User: What chemical problem does this site on the ATP-dependent Clp protease proteolytic subunit pose for a minibinder?

Advisor: It combines a glycine-rich strand, whose backbone offers hydrogen bonds, with a helix that mixes greasy and charged side chains. A binder must cover nonpolar surface without stranding polar groups away from water. All structures and outcomes here are computed, and none reflects a measured affinity.

User: These are the sequences.

Target: MSDEGRPLVLRKRIAEDLLAQRIMLLDTPLDDEIGALLCAQLVLLSAEDPTADISFWINSPGGSVPAMLAIADTMRLVPNDVSTVVMGMAYSAGQFLLCCGTEGKRYALPHAKVLLHQGSAGIGGNAVDIELQAGDLRHMRDTVLGIIAERTGQTVERVFEDSLRDHMFTAEEARDYGFIDEVITDLGQIRPSPRRRTGLQHHHTPAGGER

Starting binder: GKKMKIIELNIKNLDEFIEFAIKLAEEYTDDDTIKINIEFDDSDDDYYESYDDGGYGPSKITIEFEYDDDDDDEEKVDELVELILKLYESLFLP

Co-folded model of the target and the binder:
Amino acid sequence: MSDEGRPLVLRKRIAEDLLAQRIMLLDTPLDDEIGALLCAQLVLLSAEDPTADISFWINSPGGSVPAMLAIADTMRLVPNDVSTVVMGMAYSAGQFLLCCGTEGKRYALPHAKVLLHQGSAGIGGNAVDIELQAGDLRHMRDTVLGIIAERTGQTVERVFEDSLRDHMFTAEEARDYGFIDEVITDLGQIRPSPRRRTGLQHHHTPAGGER
Amino acid sequence: GKKMKIIELNIKNLDEFIEFAIKLAEEYTDDDTIKINIEFDDSDDDYYESYDDGGYGPSKITIEFEYDDDDDDEEKVDELVELILKLYESLFLP
């Protein structure tokens, strides 16, 4: 294993262990490959248990809007509640996914930051291509703003105006705006299937069906 | 021969970029020998790369023209640049 590969191997192991506890993690910029992986994880966790909560932990500057929308669609598609937690940053697409968590189950750690903005874009080609692509960008922006308004309870006009300003929301400001429901400090609030110690003693494997 | 010309203009946000692109398409009616690429760079999208360093540049569009190295295409690009600058002034400058 090269030195360049060591952090990736460790991160994959941690992500696998988290996934075994029904915890998905977005801890990088979001690209289409990572987006497809997160959608697949939602489906697989749902297939494993269609009633237990899924927890989605977010520390991300954002990224691909198509990937972001695919993940949000999949979160609505599965029958499970999907809680969201921002740890550090939820910017742009990260902010979007944060607020798309199940209502009442959207969380932030106390020093997390949330950023609402619309991001960068590119278009190209001849005049017809530019007209089509500009129209598509407008539709996508309107769709994204509409979903954010729905998920936060803000008007579309308020979200639009706020998206033009580069304002960092503190965890408490994010709660007041409607991106999250609660600022938390207790790990038990965000683990969907915490391991329990019953406190019962296994004196053995006696015959007798206790255990 | 292919040539490239590049211009940069300050644009504040994605909404202004979309407005600019739509108006450009309405006014640019040439049937197409000039290919243009327009990138809108919101300075906040570089936030992750400058996370620890904290630097931002101004938000801008970069407009790149690709065309054949001949007098007809060069004149078309010059006219298109003039159209773009006039449009930009009418939309975003007092």

The first mutant changes the binder's aspartate 41 to tyrosine and tyrosine 48 to methionine. Asp41 grazes the target's Ser120, and Tyr48, in the second helix, rests on its Pro61 and Met89. What happens?

Advisor: Predicted binding is essentially unchanged, so the start remains the running best. Tyr41 stays peripheral, while Met48 shifts to the target's Tyr91, Leu115 and His117, perhaps trading one patch for an equivalent one.

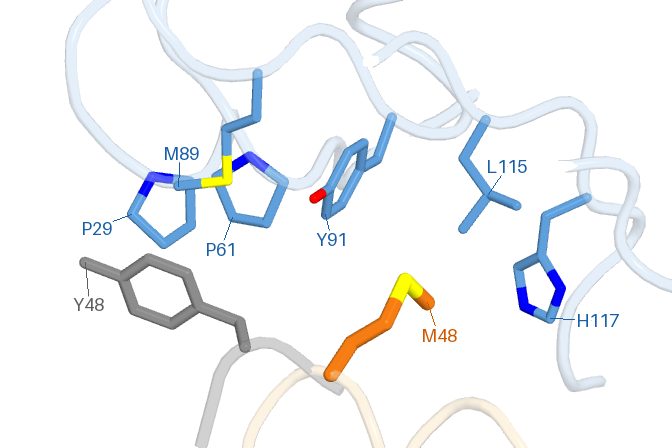
Tyrosine 48 to methionine near Pro61, Met89, Tyr91 and His117, with the old side chain gray, the new one orange and target residues blue. Here and below, any dashes link polar atoms that lie close in one sampled model; the text goes by what most predictions agree on, which may be fewer bonds.

User: What about aspartate 41 to glutamate with aspartate 45 to asparagine? Asp45, in the binder's second helix, hydrogen-bonds to the target's His117 and Ser120.

Advisor: This mutant ranks about the same and is set aside. Glu41 and Asn45 only brush the target, suggesting that those hydrogen bonds add little, perhaps because water is an equally good partner.

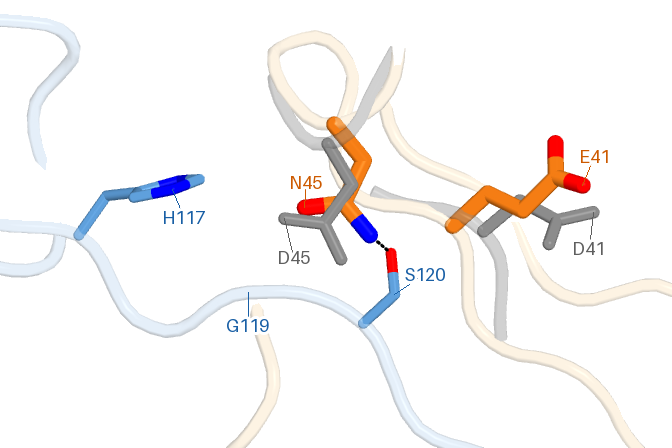
Aspartate 45 to asparagine and aspartate 41 to glutamate, with target His117, Gly119 and Ser120.

User: Next come aspartate 15 to glutamate and isoleucine 36 to arginine. Asp15, in the binder's first helix, forms a salt bridge with target Arg141. Ile36, in its second strand, pairs with the backbone of target Gly125 and touches Ile130.

Advisor: The pair is predicted to weaken binding and is dropped. Those contacts survive, but others fade, including binder Ile18 against target Arg141. A charge beside greasy Ile130 may be costly, though the longer glutamate could also be responsible.

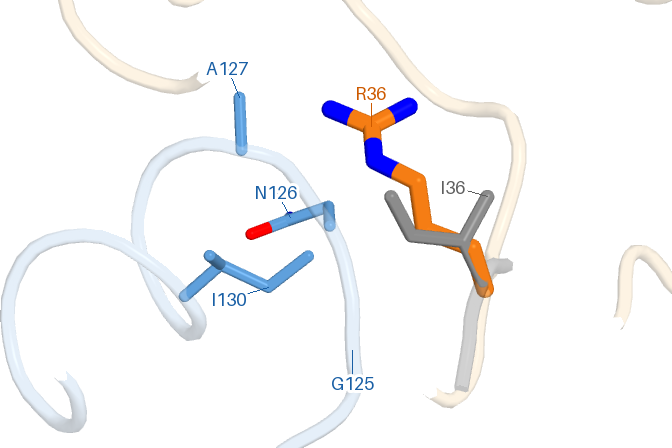
Isoleucine 36 to arginine, with target Gly125, Asn126, Ala127 and Ile130.

User: And leucine 14 to histidine with aspartate 45 to glutamate? Leu14, in the first helix, leans on target Gln118, and Asp45 bonds to His117 and Ser120.

Advisor: Predicted affinity holds steady, and the start stays. His14 adds a hydrogen bond to the backbone of target Gly119, while Glu45 keeps Ser120 but loses His117. Gains and losses may cancel.

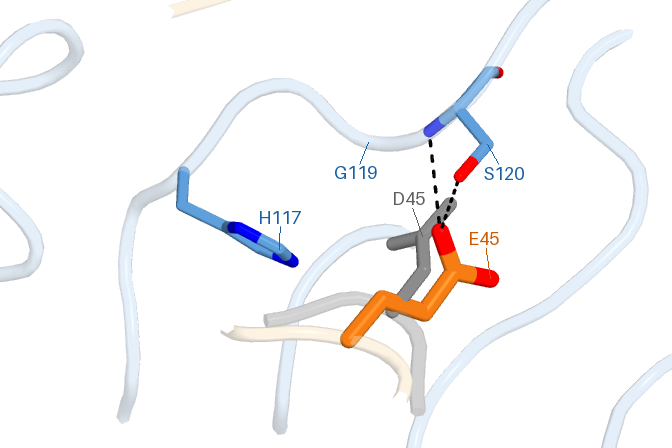
Aspartate 45 to glutamate, with target His117, Gly119 and Ser120.

User: Suppose we take leucine 14 to lysine, at that Gln118 contact, and aspartate 44 to tyrosine? Asp44 sits in a binder loop near the like charge of target Asp166.

Advisor: The ranking hardly moves, so neither is kept. Lys14 bonds to the backbone of target Gln118, and Tyr44 settles against Tyr91, Leu115, His117 and Met168. Removing the like charge brings no net gain, so the repulsion may be mild.

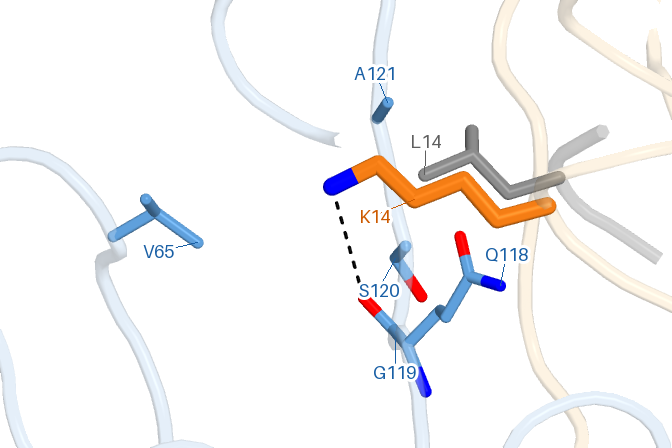
Leucine 14 to lysine, with target Gln118, Gly119, Ser120 and Ala121.

User: Now phenylalanine 17 to methionine, isoleucine 36 to leucine and isoleucine 38 to alanine. From the first helix, Phe17 touches target Ala121, Ile123 and Leu137. On the strand, Ile36 meets Ile130 and Ile38 meets Ile123.

Advisor: Predicted affinity falls, and the mutant is discarded. The backbone pairing holds and Leu36 still reaches target Ile130, but Met17 loses Ala121 and Leu137, and Ala38 loses its packing against Ile123. Thinner cover of this nonpolar patch is a plausible cause.

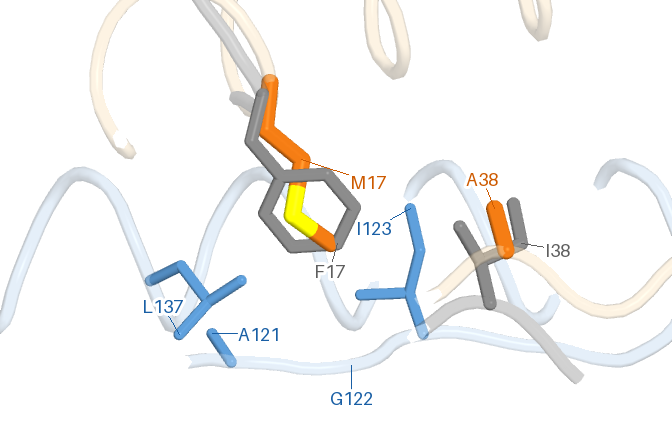
Phenylalanine 17 to methionine and isoleucine 38 to alanine, with target Ala121, Ile123 and Leu137.

User: How about isoleucine 22 to valine and alanine 25 to valine? Both are in the first helix, against target Arg138 and Glu131 respectively.

Advisor: They are predicted to destabilize the complex and go no further. Val22 scarcely reaches the target, while Val25 presses on Ile130 as well as Glu131. Branching next to the backbone suits helices poorly, and added bulk at 25 may crowd the interface.

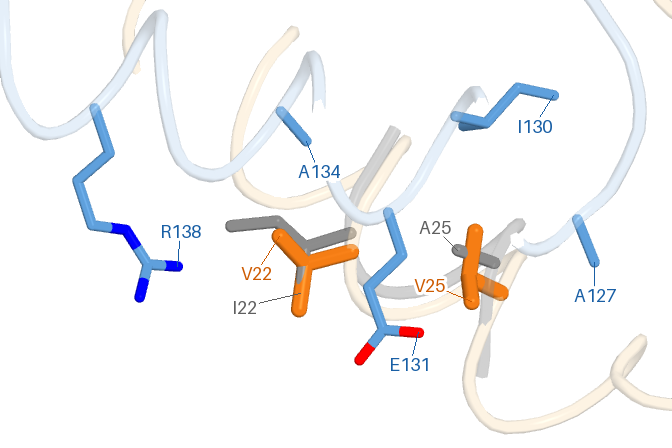
Alanine 25 to valine and isoleucine 22 to valine, with target Ile130, Glu131, Ala134 and Arg138.

User: Another combines phenylalanine 17 to leucine, alanine 21 to valine and aspartate 44 to serine. Phe17 covers the nonpolar patch, Ala21 lightly touches target Ile123, Ile130 and Ala134, and Asp44 neighbors Asp166.

Advisor: It ranks lower, leaving the start in place. Leu17 loses target Ile123, Val21 moves against Ile123 and Ala134, and Ser44 makes only faint contacts. The extra bulk at 21 may be a poor substitute for the ring at 17.

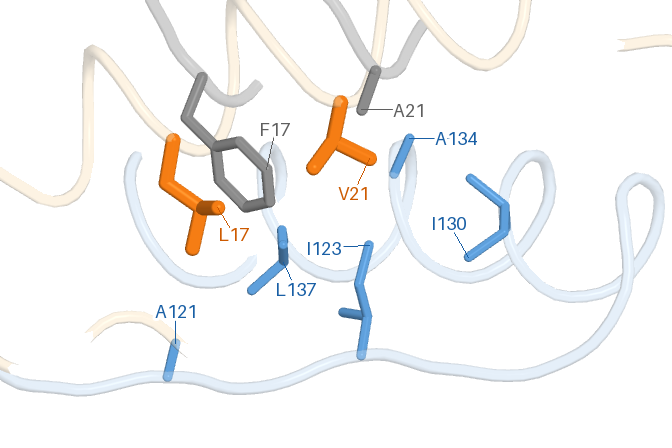
Phenylalanine 17 to leucine and alanine 21 to valine, with target Ala121, Ile123, Ala134 and Leu137.

User: What if phenylalanine 17 to leucine comes with alanine 21 to serine and alanine 25 to glutamine? All three face the target, with Ala25 against its Glu131.

Advisor: Predicted binding is sharply reduced, and the mutant is dropped. No reliable bound arrangement emerges, so there are no new contacts to read. Losing the ring while making two small nonpolar residues polar may spoil this helix face.

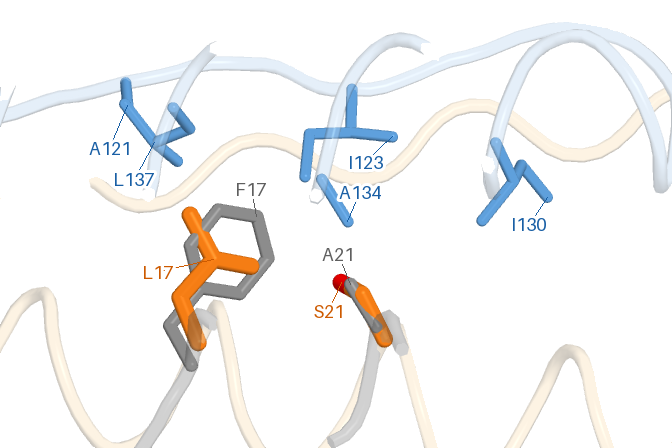
Phenylalanine 17 to leucine and alanine 21 to serine, with target Ile123, Ile130, Ala134 and Leu137.

User: Then asparagine 13 to aspartate and isoleucine 38 to leucine? Asn13, just before the first helix, grazes target Leu164. Ile38 both pairs with and packs against target Ile123.

Advisor: Predicted binding is improved, making this the running best. Asp13 lies against target Phe160 and Leu164, Leu38 retains both interactions, and binder Leu14 shifts toward target Arg141. Leucine may fit more comfortably, or aspartate may steady the start of the helix, but their effects cannot be separated.

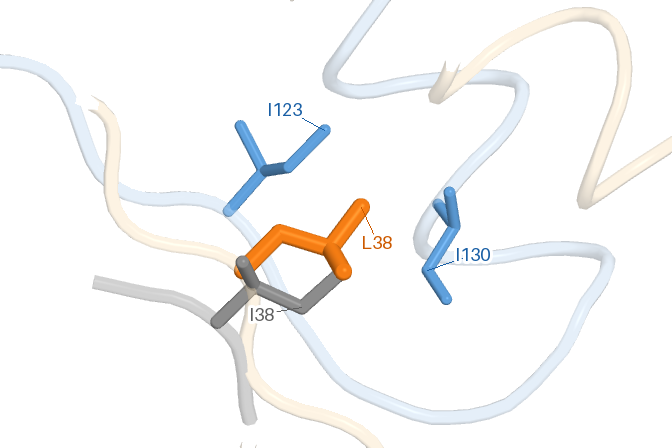
Isoleucine 38 to leucine, with target Ile123 and Ile130.

User: On that background, consider isoleucine 22 to phenylalanine, glutamate 39 to phenylalanine and aspartate 78 to glutamate. Ile22 now touches target Ala134, Glu39 on the strand skims Ala121 and Gly122, and Asp78 in the third helix has no lasting contact.

Advisor: Predicted affinity rises, and all three are carried forward. Phe22 spreads over target Glu131, Ala134, Gly135 and Arg138, Phe39 covers Gly122, and Glu78 still has no partner. Glycine and alanine leave room for flat rings, which may explain the gain.

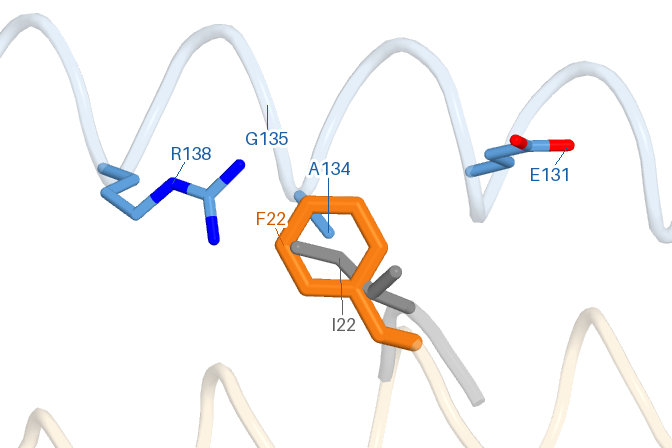
Isoleucine 22 to phenylalanine, with target Glu131, Ala134, Gly135 and Arg138.

User: What of phenylalanine 22 to histidine, alanine 25 to glutamine and aspartate 41 to glutamate? Phe22 and Ala25 lie on the target helix, and Asp41 brushes its Gly119 and Ser120.

Advisor: This ranks much lower and is not kept. His22 hydrogen-bonds to target Glu131 but loses Gly135 and Arg138. Gln25 meets Ala127 and Glu131, Glu41 stays marginal, and binder Tyr28 loses its contacts. Glutamine at 25 appears in both steep declines, so crowding there is a suspect, though it is never tested alone.

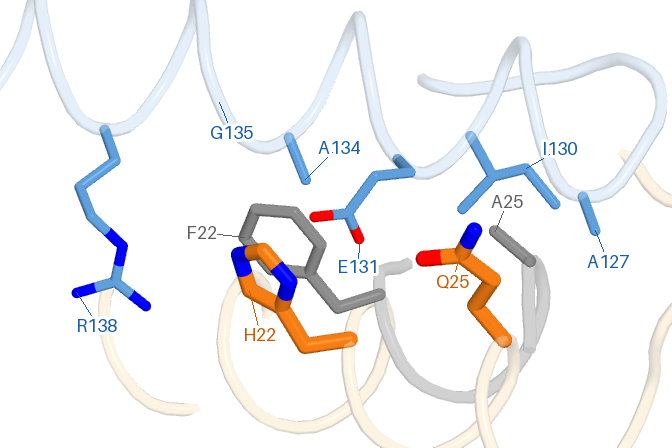
Phenylalanine 22 to histidine and alanine 25 to glutamine, with target Ala127, Glu131, Ala134 and Arg138.

User: Next are leucine 14 to methionine, aspartate 15 to tyrosine and aspartate 42 to threonine. Leu14 touches target Gln118 and Arg141, and Asp15 has the Arg141 salt bridge and touches Phe160. Asp42, in a loop, bonds to the target backbone at Gln118 and Gly119, near Asp166.

Advisor: Together they are predicted to strengthen binding, giving a new running best. Met14 reaches target Leu137. Tyr15 lies against Arg141, Leu145 and Phe160 and hydrogen-bonds to Asp142. Thr42 rests on Gln118, without the old hydrogen bonds or the like charge. Broader packing plausibly outweighs the lost salt bridge.

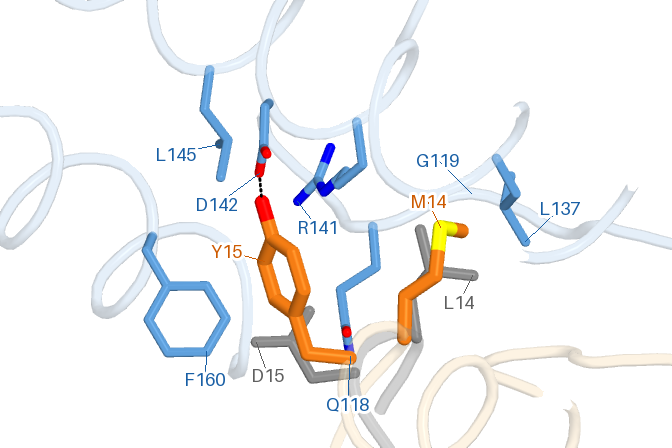
Leucine 14 to methionine and aspartate 15 to tyrosine, with target Leu137, Arg141, Asp142, Leu145 and Phe160.

User: And glutamate 19 to lysine, in the first helix, with phenylalanine 65 to isoleucine, in the third strand? Neither original residue touches the target consistently.

Advisor: The pair is predicted to stabilize the complex and joins the running best. Neither new residue makes steady contact either. Binder Tyr48 regains target Pro61 and binder Tyr28 loses Ala127, but the contacts do not explain the result.

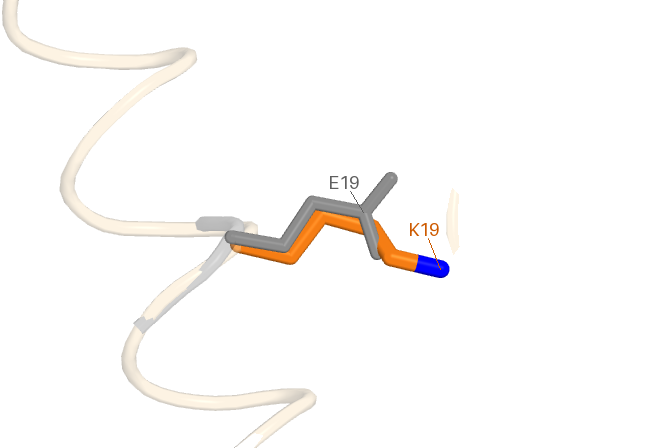
Glutamate 19 to lysine, with no target residue close enough to be drawn.

User: How do aspartate 13 to asparagine and phenylalanine 22 to lysine fare? Asp13 touches target Phe160 and Leu164, and Phe22 covers Glu131, Ala134 and Gly135.

Advisor: Predicted binding is about the same, so the running best stands. Asn13 keeps only target Phe160, and Lys22 only Ala134. Neither the charge at 13 nor the ring at 22 seems essential here, perhaps because lysine's long stem supplies some packing.

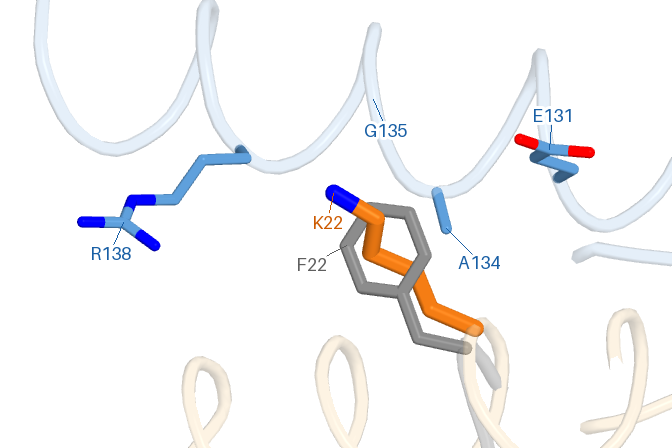
Phenylalanine 22 to lysine, with target Glu131, Ala134, Gly135 and Arg138.

User: What about asparagine 37 to tyrosine, tyrosine 51 to lysine and tyrosine 56 to aspartate? Asn37 on the strand skims target Ile123 and Gly124. In the binder's loop, Tyr51 grazes target Tyr91 and Tyr56 has no stable partner.

Advisor: The mutant ranks level with the running best and is not adopted. Tyr37 covers target Gly124, Lys51 brushes Met168 and Asp56 meets Arg165, while binder Tyr48 loses Pro61. These contacts may be too peripheral to matter.

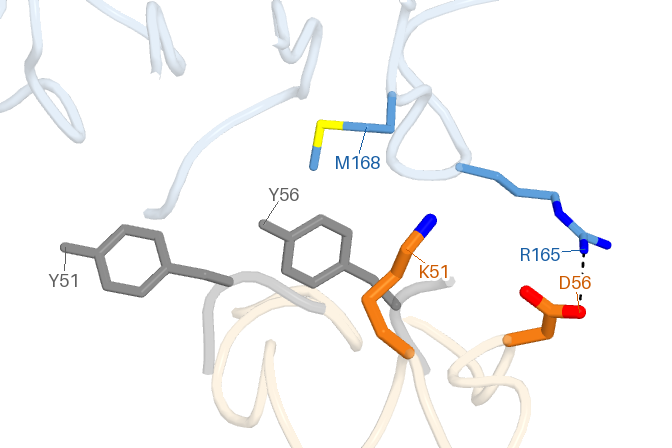
Tyrosine 51 to lysine and tyrosine 56 to aspartate, with target Arg165 and Met168 and the old binder laid onto the new pose.

User: Which design is best overall?

Advisor: The one that adds Lys19 and Ile65 to Asp13, Met14, Tyr15, Phe22, Leu38, Phe39, Thr42 and Glu78. It ranks far higher than the start, with a confidently predicted interface.

Its sequence is: GKKMKIIELNIKDMYEFIKFAFKLAEEYTDDDTIKINLFFDTSDDDYYESYDDGGYGPSKITIEIEYDDDDDDEEKVEELVELILKLYESLFLP

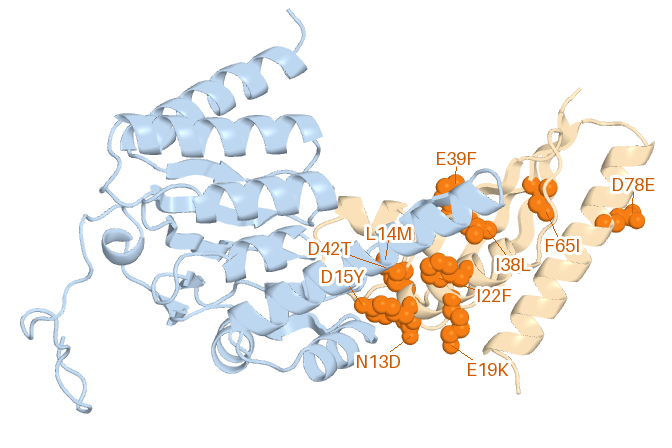
The whole final complex, with the target pale blue, the binder pale orange and side chains that differ from the start as orange spheres.

User: So what does this target want from a binder?

Advisor: The predictions favor a strand and a helix working together. Binder positions 36, 38 and 40 pair backbone to backbone with target Gly125, Ile123 and Ala121, with sizable aliphatic side chains at 36 and 38 and a ring at 39 over Gly122.

On the helix, they favor methionine at 14, tyrosine at 15 and isoleucine at 18 against the target's Leu137 to Leu145 stretch, and phenylalanine at 17 over its Ile123 and Leu137. Alanine suits 21 and 25, while 22 accepts phenylalanine or lysine.

Because the mutations come in groups, each preference is an inference. Still, mutants that replace Phe17, enlarge Ala21 or Ala25, put arginine at 36 or shrink 38 to alanine all rank lower, so those changes are best avoided. Reworking the binder's rim at 41, 44, 45 and 48 offers no predicted gain.